# Designing a nanobody against HTH_XRE from Clostridioides difficile

The target, HTH_XRE: MVIYSIYYYVIIYYVLSSIYIVFGTYFRYYIIKKVAIKLLDIQINKLLENQNKTRYWLAKQIGMTHQNLTKLANNNTNSIKFDSLEKICMALKCSPNELFGWEQDK

The starting nanobody, numbered sequentially like the target: QVQLVESGGGLVQVGGSLRLSCVVSGSIPDDAYLGWYRQAPGKRREMVADINVNGNAQYAGSVKGRFTISRDNAKKTSYLQMNNVKPEDTGVYYCRLETDYAYWGQGTQVTVSS

Predicted complex (target, then binder):
Amino acid sequence: MVIYSIYYYVIIYYVLSSIYIVFGTYFRYYIIKKVAIKLLDIQINKLLENQNKTRYWLAKQIGMTHQNLTKLANNNTNSIKFDSLEKICMALKCSPNELFGWEQDK
Amino acid sequence: QVQLVESGGGLVQVGGSLRLSCVVSGSIPDDAYLGWYRQAPGKRREMVADINVNGNAQYAGSVKGRFTISRDNAKKTSYLQMNNVKPEDTGVYYCRLETDYAYWGQGTQVTVSS
Repeated sequence: MVIYSIYYYVIIYYVLSSIYIVFGTYFRYYIIKKVAIKLLDIQINKLLENQNKTRYWLAKQIGMTHQNLTKLANNNTNSIKFDSLEKICMALKCSPNELFGWEQDK
Repeated sequence: QVQLVESGGGLVQVGGSLRLSCVVSGSIPDDAYLGWYRQAPGKRREMVADINVNGNAQYAGSVKGRFTISRDNAKKTSYLQMNNVKPEDTGVYYCRLETDYAYWGQGTQVTVSS
């Protein structure tokens, strides 16, 4: 009876470990696929909301069209000019890390 | 003083259609944007679409090709036509007038059922 109980737990342990490895591999593949699709989450809309300002206002501050700023703010672009980056950070009074959402704790 | 009132929310089946309306009282600057935003429970409010006085519209990627924003400048009204709705479209939909400041409506619930 004790021997059968130990053997039962060993079998369950192997099954659970195998399931865990399979799910871990699947989650890692899924995360890599998600990361490959989108790496950057620009925080313009969050920063504007925190200051009770709009993309309309920011576009005027930095000399960008509302349409182009909206594309950038919604993560629908793959680049930003250094000049635009500097102007946005100055207008929003934020660091590039805050702008790109690169906070270590989050 | 600017006020925005949404209407047309409700229950809609997956793949169905719903039309939201937003009436603006008060003055609308000529260069202002009218827009629609949505918020699912526990998530941030996100842009769905906006439109300027000339009818130039922008859409979130998740709704492009399915939703259409329009406006009637004489009635100070914006419309959001929602077609082929999905479960992820469920949330509170807010009308927004965008100038240097944002003006918001009270919101209207849209629930997509399977």

Every structure and binding effect described here is computed, not measured.

## CDR3 and its neighbours

The first candidate is Gln58His/Glu98Phe/Tyr101Leu. Gln58 rests on target Gln67 and Thr70, while Tyr101 only grazes the target. Glu98 forms a salt bridge with target Arg55 and hydrogen bonds to His66 and the backbone of Arg55 and Tyr56. The candidate is predicted to bind far worse and cannot be placed reliably. Losing that polar network is a plausible cause, though three residues change together.

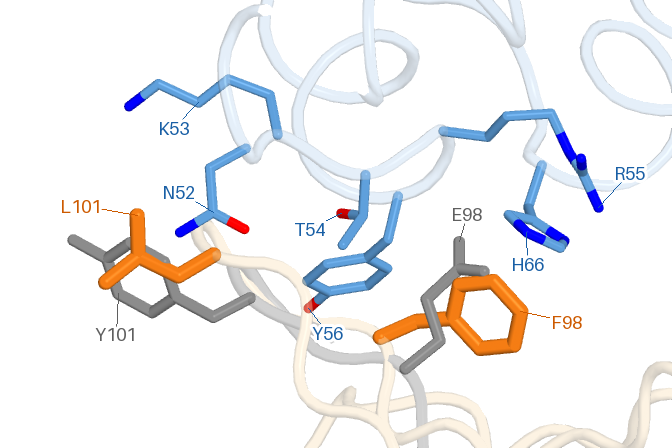
Glu98Phe/Tyr101Leu near target Thr54, Arg55, Tyr56 and His66, with old side chains gray, new ones orange and target residues blue. Each close-up shows one of several predicted models, with close polar atoms joined by dashes; only those that persist from model to model count as bonds in the text.

Asn56Lys/Glu98Ser/Tyr101Pro replaces the same CDR3 pair, plus a CDR2 asparagine with no lasting contact. It is predicted to be severely damaging, and its position is uncertain. Serine lacks glutamate's reach and charge, and proline may distort the loop.

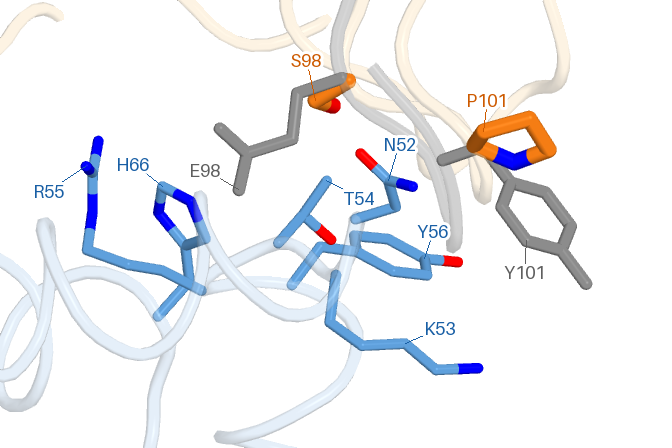
Glu98Ser/Tyr101Pro, laid onto the baseline pose, near target Thr54, Arg55 and Tyr56.

Tyr33Arg/Asn56Arg/Gln58Leu changes Asn56 and Gln58 along with a CDR1 ring lying against target Tyr56 and His66. Predicted binding diminishes sharply, with no dependable arrangement. Two added arginines may suit this basic surface poorly.

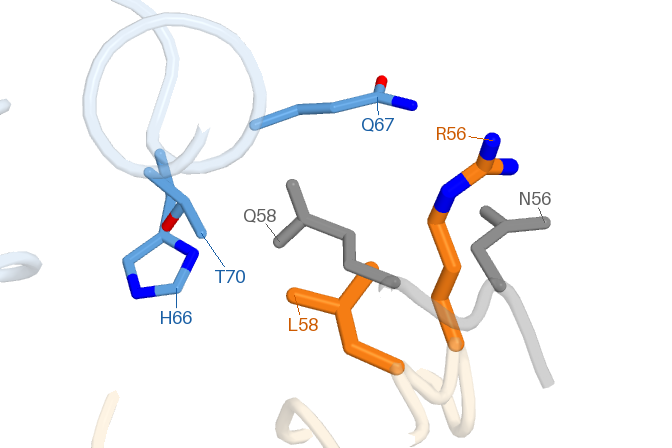
Gln58Leu/Asn56Arg beside target His66, Gln67 and Thr70.

Tyr33Met/Gln58Tyr/Glu98Trp alters that ring, the contact with target Gln67 and Thr70, and the salt-bridging glutamate. It is predicted to be strongly deleterious, leaving the binding mode unresolved. Tryptophan probably cannot replace an acid beside target Arg55, although the other substitutions may contribute.

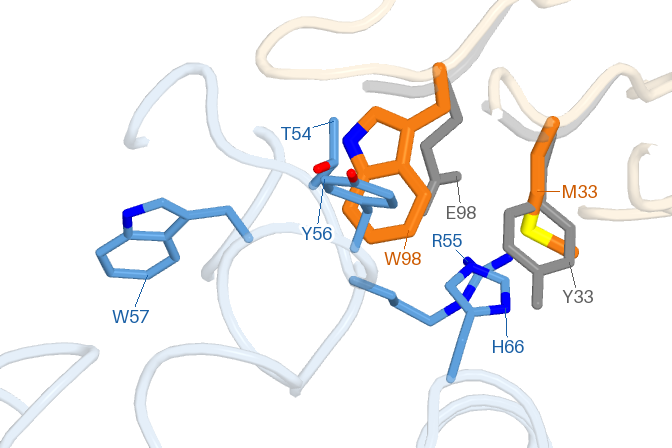
Glu98Trp/Tyr33Met, superposed on the baseline pose, near target Arg55, Tyr56 and His66.

Thr99Asp changes a residue whose backbone hydrogen-bonds to target Thr54. It is predicted to bind worse, without a trustworthy placement. Aspartate could make the same backbone bond, so the contacts do not explain this.

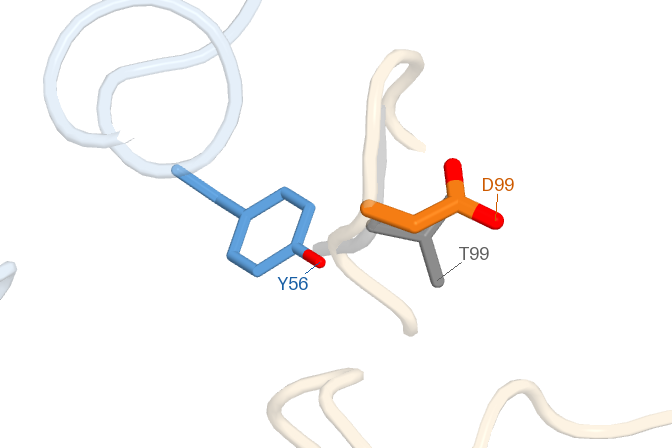
Thr99Asp beside target Tyr56.

Asp100Arg reverses the charge of a residue that touches target Tyr56 and pairs with Lys60. It is predicted to be damaging, and the docking becomes uncertain. Repulsion from that lysine is a likely reason.

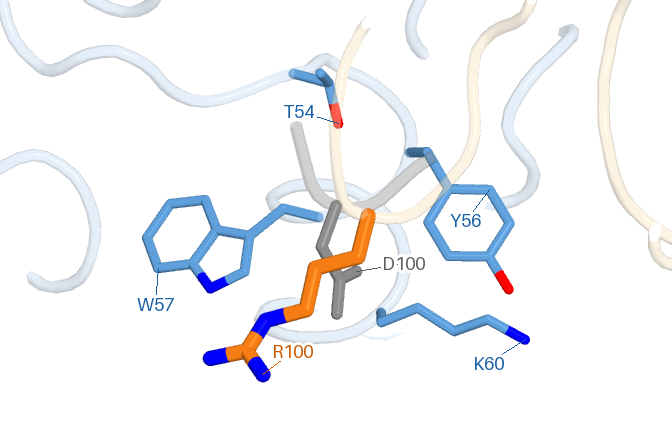
Asp100Arg near target Tyr56, Trp57 and Lys60.

Tyr33Gln/Thr99Val/Ala102Gly replaces the CDR1 ring and two residues by target Thr54, which Ala102 only brushes. The candidate is predicted to bind much worse and finds no convincing orientation. Lost aromatic contact or a looser CDR3 could be responsible.

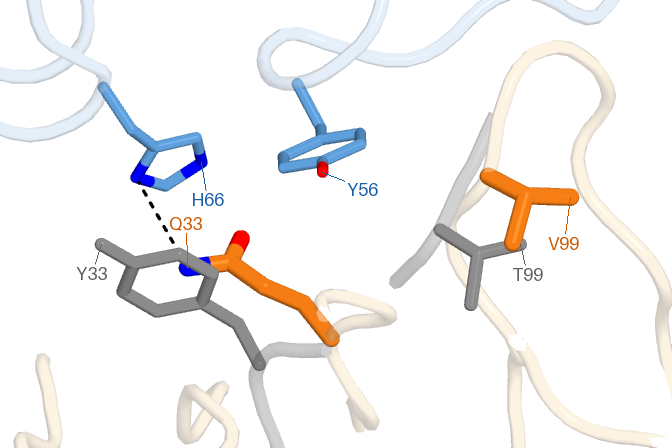
Tyr33Gln/Thr99Val with target Tyr56 and His66.

## CDR1 and the surface around target Tyr56

Ile28Thr changes a CDR1 residue with no persistent target contact. It is predicted to boost binding greatly and becomes the baseline. Thr28 also stays clear of the target, but binder Glu98 now presses against His66 and Asp100 against Trp57, while framework Arg44 leaves target Lys46. The effect looks indirect, perhaps through loop conformation; the contacts alone do not explain its size.

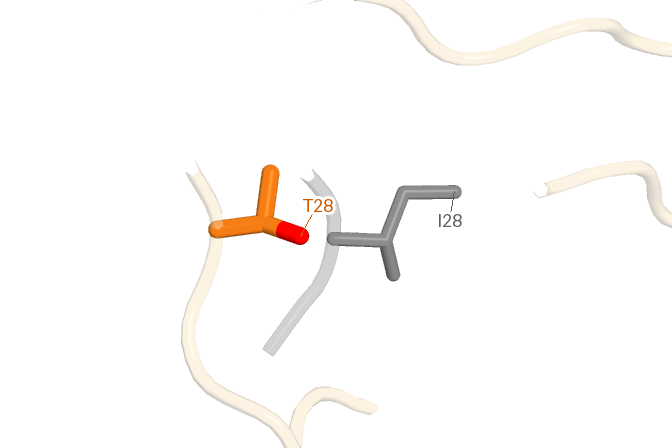
Ile28Thr, with no target residue close enough to draw.

Next comes Pro29Ala/Thr99Glu/Asp100Tyr. Pro29 skims target Tyr56, Thr99 bonds to Thr54, and Asp100 meets Tyr56, Trp57 and Lys60. The combination is predicted to be highly deleterious, and no reliable complex emerges. An acid at 99 is suspect given Thr99Asp, and removing proline may loosen CDR1.

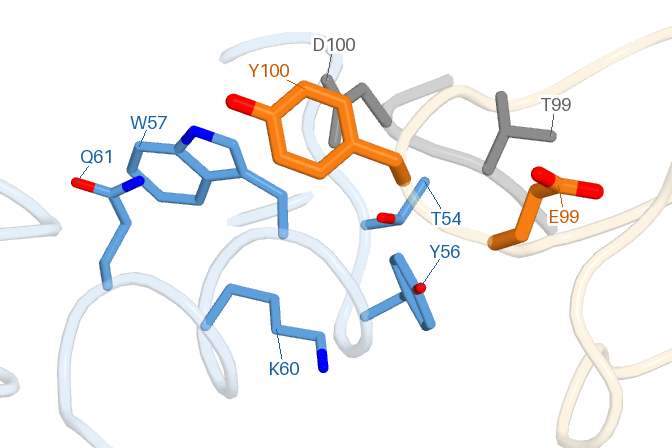
Asp100Tyr/Thr99Glu near target Thr54, Tyr56, Trp57 and Lys60.

Pro29Glu/Asp31Glu/Tyr33Arg changes three residues around target Tyr56, to which Asp31 hydrogen-bonds. It is predicted to bind far worse, with its placement in doubt. It may disrupt the way CDR1 cradles that ring.

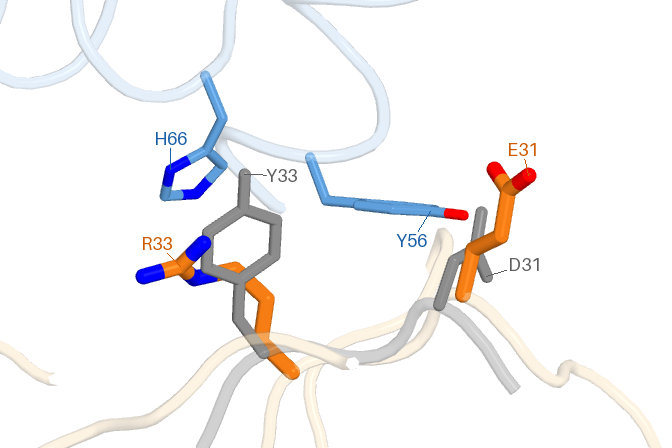
Tyr33Arg/Asp31Glu beside target Tyr56 and His66.

## CDR2 and CDR3 across the target helices

Asp50Glu/Asn52Leu/Asn56Tyr alters CDR2. In this baseline Asp50 has only marginal contact with target Arg55, His66 and Thr70, and neither asparagine engages steadily. The set is predicted to be advantageous and is carried forward. Glu50 forms a salt bridge with target Arg55, Leu52 settles against His66 and Gln67, and binder Tyr56 lies along Gln67 and Lys71.

The nanobody shifts, bringing Asp31 into a hydrogen bond with target His66, Tyr33 against Arg55 and Pro29 against Tyr56. Framework Tyr37 and Met47 lose contacts, and Gln58 leaves target Gln67. The larger side chains probably span gaps that the originals left open.

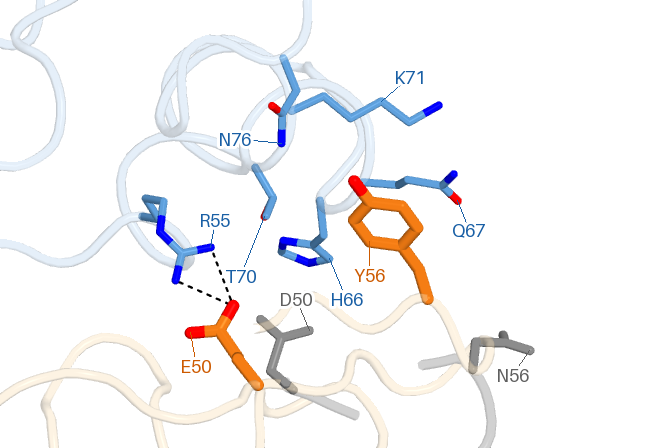
Asp50Glu/Asn56Tyr with target Arg55, His66, Gln67 and Lys71.

In Ala32Gly/Asp100Tyr/Ala102Ile, the alanines lightly touch target Tyr56 and Thr54 respectively, and Asp100 now rests only on Trp57. The candidate is predicted to bind better and becomes the baseline. Tyr100 contacts target Tyr56 and Trp57, Ile102 sits against Thr54, and Gly32 remains peripheral. Glu98 trades packing against target Tyr56 for packing and a salt bridge with Arg55.

Added aromatic and aliphatic contact plausibly helps. Asp100Tyr also appeared in a much poorer candidate, so its companions or the shifted pose evidently matter.

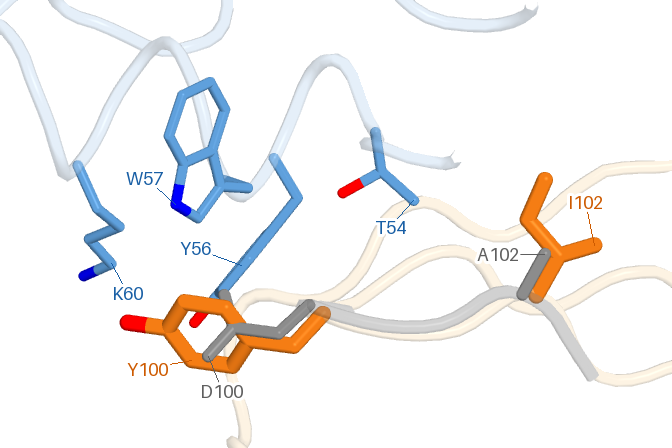
Asp100Tyr/Ala102Ile against target Thr54, Tyr56 and Trp57.

Leu52Asn restores the original residue where leucine meets target His66 and Gln67. This reversion is predicted to be severely damaging. Asparagine scarcely reaches either residue. Binder Asp31 loses its hydrogen bond to target His66, Asn54 loses its bond to Gln67, and binder Tyr56 leaves Lys71. New bonds from Tyr33 to target Thr70 and the His66 backbone do not compensate. Leucine's nonpolar bulk appears to seat the surrounding loops.

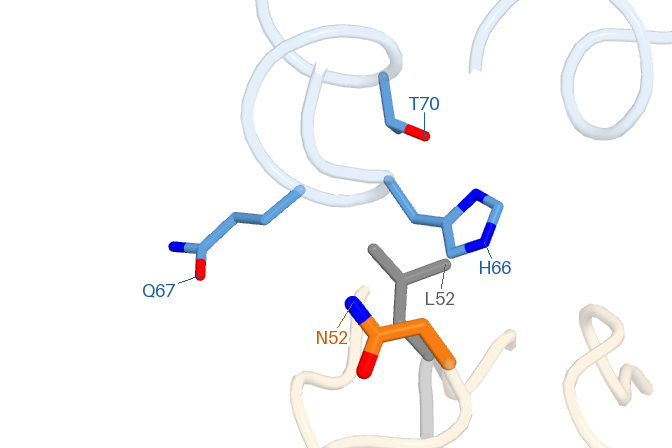
Leu52Asn beside target His66, Gln67 and Thr70.

## The rim near target Asn74

Gln58Glu changes a side chain that now hydrogen-bonds to target Asn74. It is predicted to be neutral, so the baseline stays. Glutamate rests against Asn74 and bonds to both it and Asn76, but peripheral hydrogen bonds may gain little over bonds to water.

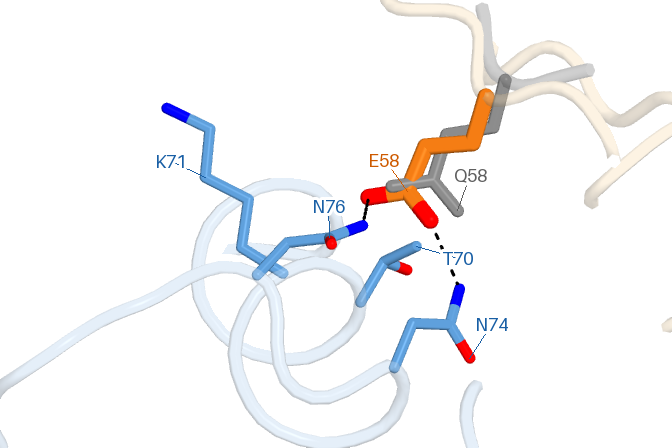
Gln58Glu near target Asn74 and Asn76.

Gln58Val puts a short, nonpolar side chain in place of that same Asn74 partner. It is predicted to be tolerated, with little change, and Gln58 is kept. Valine hardly touches target Thr70 and Asn74, suggesting that this position contributes little in the current pose.

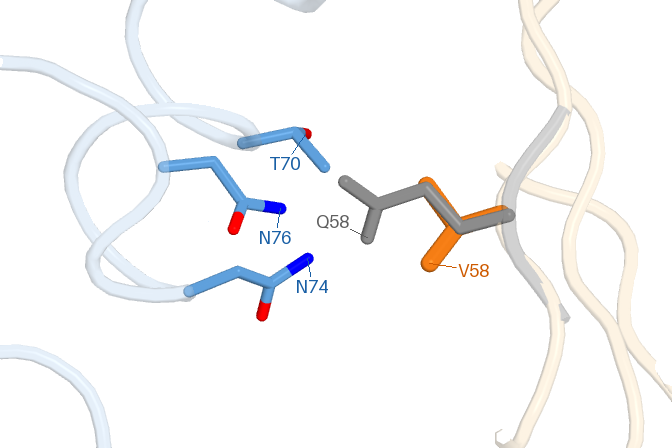
Gln58Val near target Thr70 and Asn74.

## The binder's tyrosines

In Tyr33Leu/Tyr56Ser/Ile102His, the outgoing Tyr33 touches target Arg55, Tyr56 and His66, also hydrogen-bonding to the histidine. Binder Tyr56 covers target Gln67 and Lys71, and Ile102 meets Thr54. Predicted binding diminishes greatly. His102 retains its contact, but Leu33 and Ser56 make only glancing ones. Asp31 loses its bond to target His66, and Glu98 its packing against Arg55. The missing rings are the likeliest cause, though their shares cannot be separated.

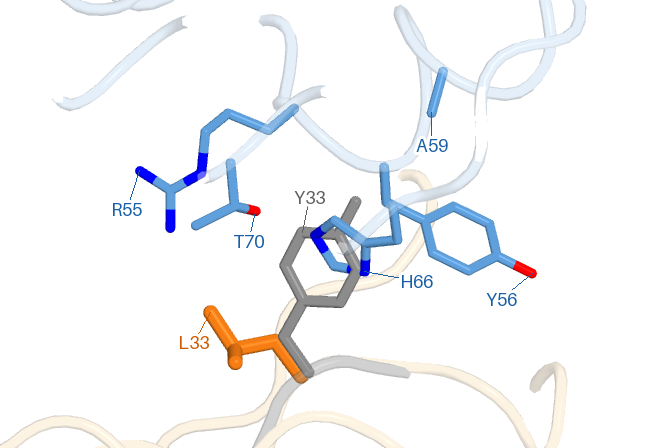
Tyr33Leu near target Arg55, Tyr56 and His66.

Tyr56Asn/Thr99Asp/Tyr100Asp replaces the binder rings on target Gln67 and Lys71 and on target Tyr56 and Trp57, plus the threonine bonded to Thr54. It is predicted to bind worse. Asn56 keeps only Gln67, Asp100 makes faint contacts, and Gln58 loses target Asn74. Asp99 preserves the backbone bond and touches target Tyr56. Reduced aromatic coverage may explain the decline, but Thr99Asp was also unfavorable alone.

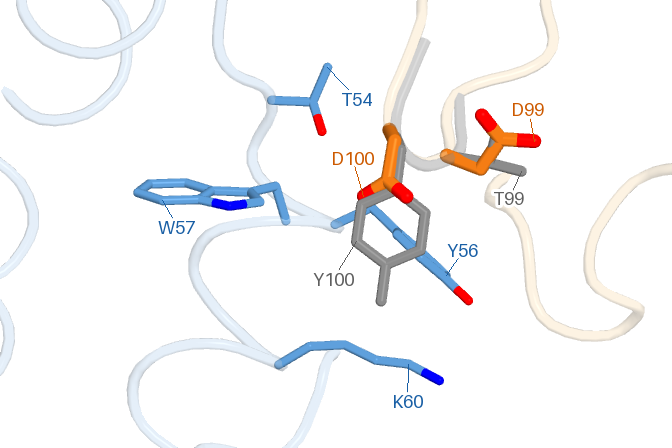
Thr99Asp/Tyr100Asp near target Thr54, Tyr56, Trp57 and Lys60.

## What the target wants from a binder

The best design carries Ile28Thr/Ala32Gly/Asp50Glu/Asn52Leu/Asn56Tyr/Asp100Tyr/Ala102Ile. It is predicted to bind far better than the starting nanobody, with a confidently modelled interface.

Its sequence: QVQLVESGGGLVQVGGSLRLSCVVSGSTPDDGYLGWYRQAPGKRREMVAEILVNGYAQYAGSVKGRFTISRDNAKKTSYLQMNNVKPEDTGVYYCRLETYYIYWGQGTQVTVSS

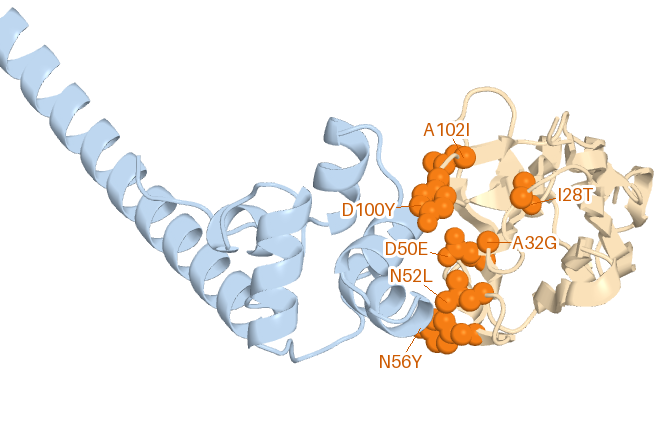
The final complex, with the target pale blue, the binder pale orange and side chains that differ from the start as orange spheres.

The predictions favor acids facing the target's positive charges: Glu50 and Glu98 at Arg55, and Asp31 at Lys60. Around them they favor broad rings, with binder Tyr33 on target Arg55, Tyr56 and His66, binder Tyr56 on Gln67 and Lys71, and Tyr100 on target Tyr56 and Trp57. Beside target Thr54, they favor keeping Thr99, with Ile102 supplying nonpolar contact.

The clearest single-residue evidence supports leucine at binder position 52, against target His66 and Gln67, and threonine at 28, away from the contact surface. The other retained substitutions were gained in groups, so their individual value is less certain. Position 58 accepts glutamine, glutamate or valine.

The predictions disfavor asparagine at 52, aspartate at 99 and arginine at 100. Every candidate replacing Tyr33 or Glu98 is also predicted to bind far worse, always alongside other substitutions, so both are best retained.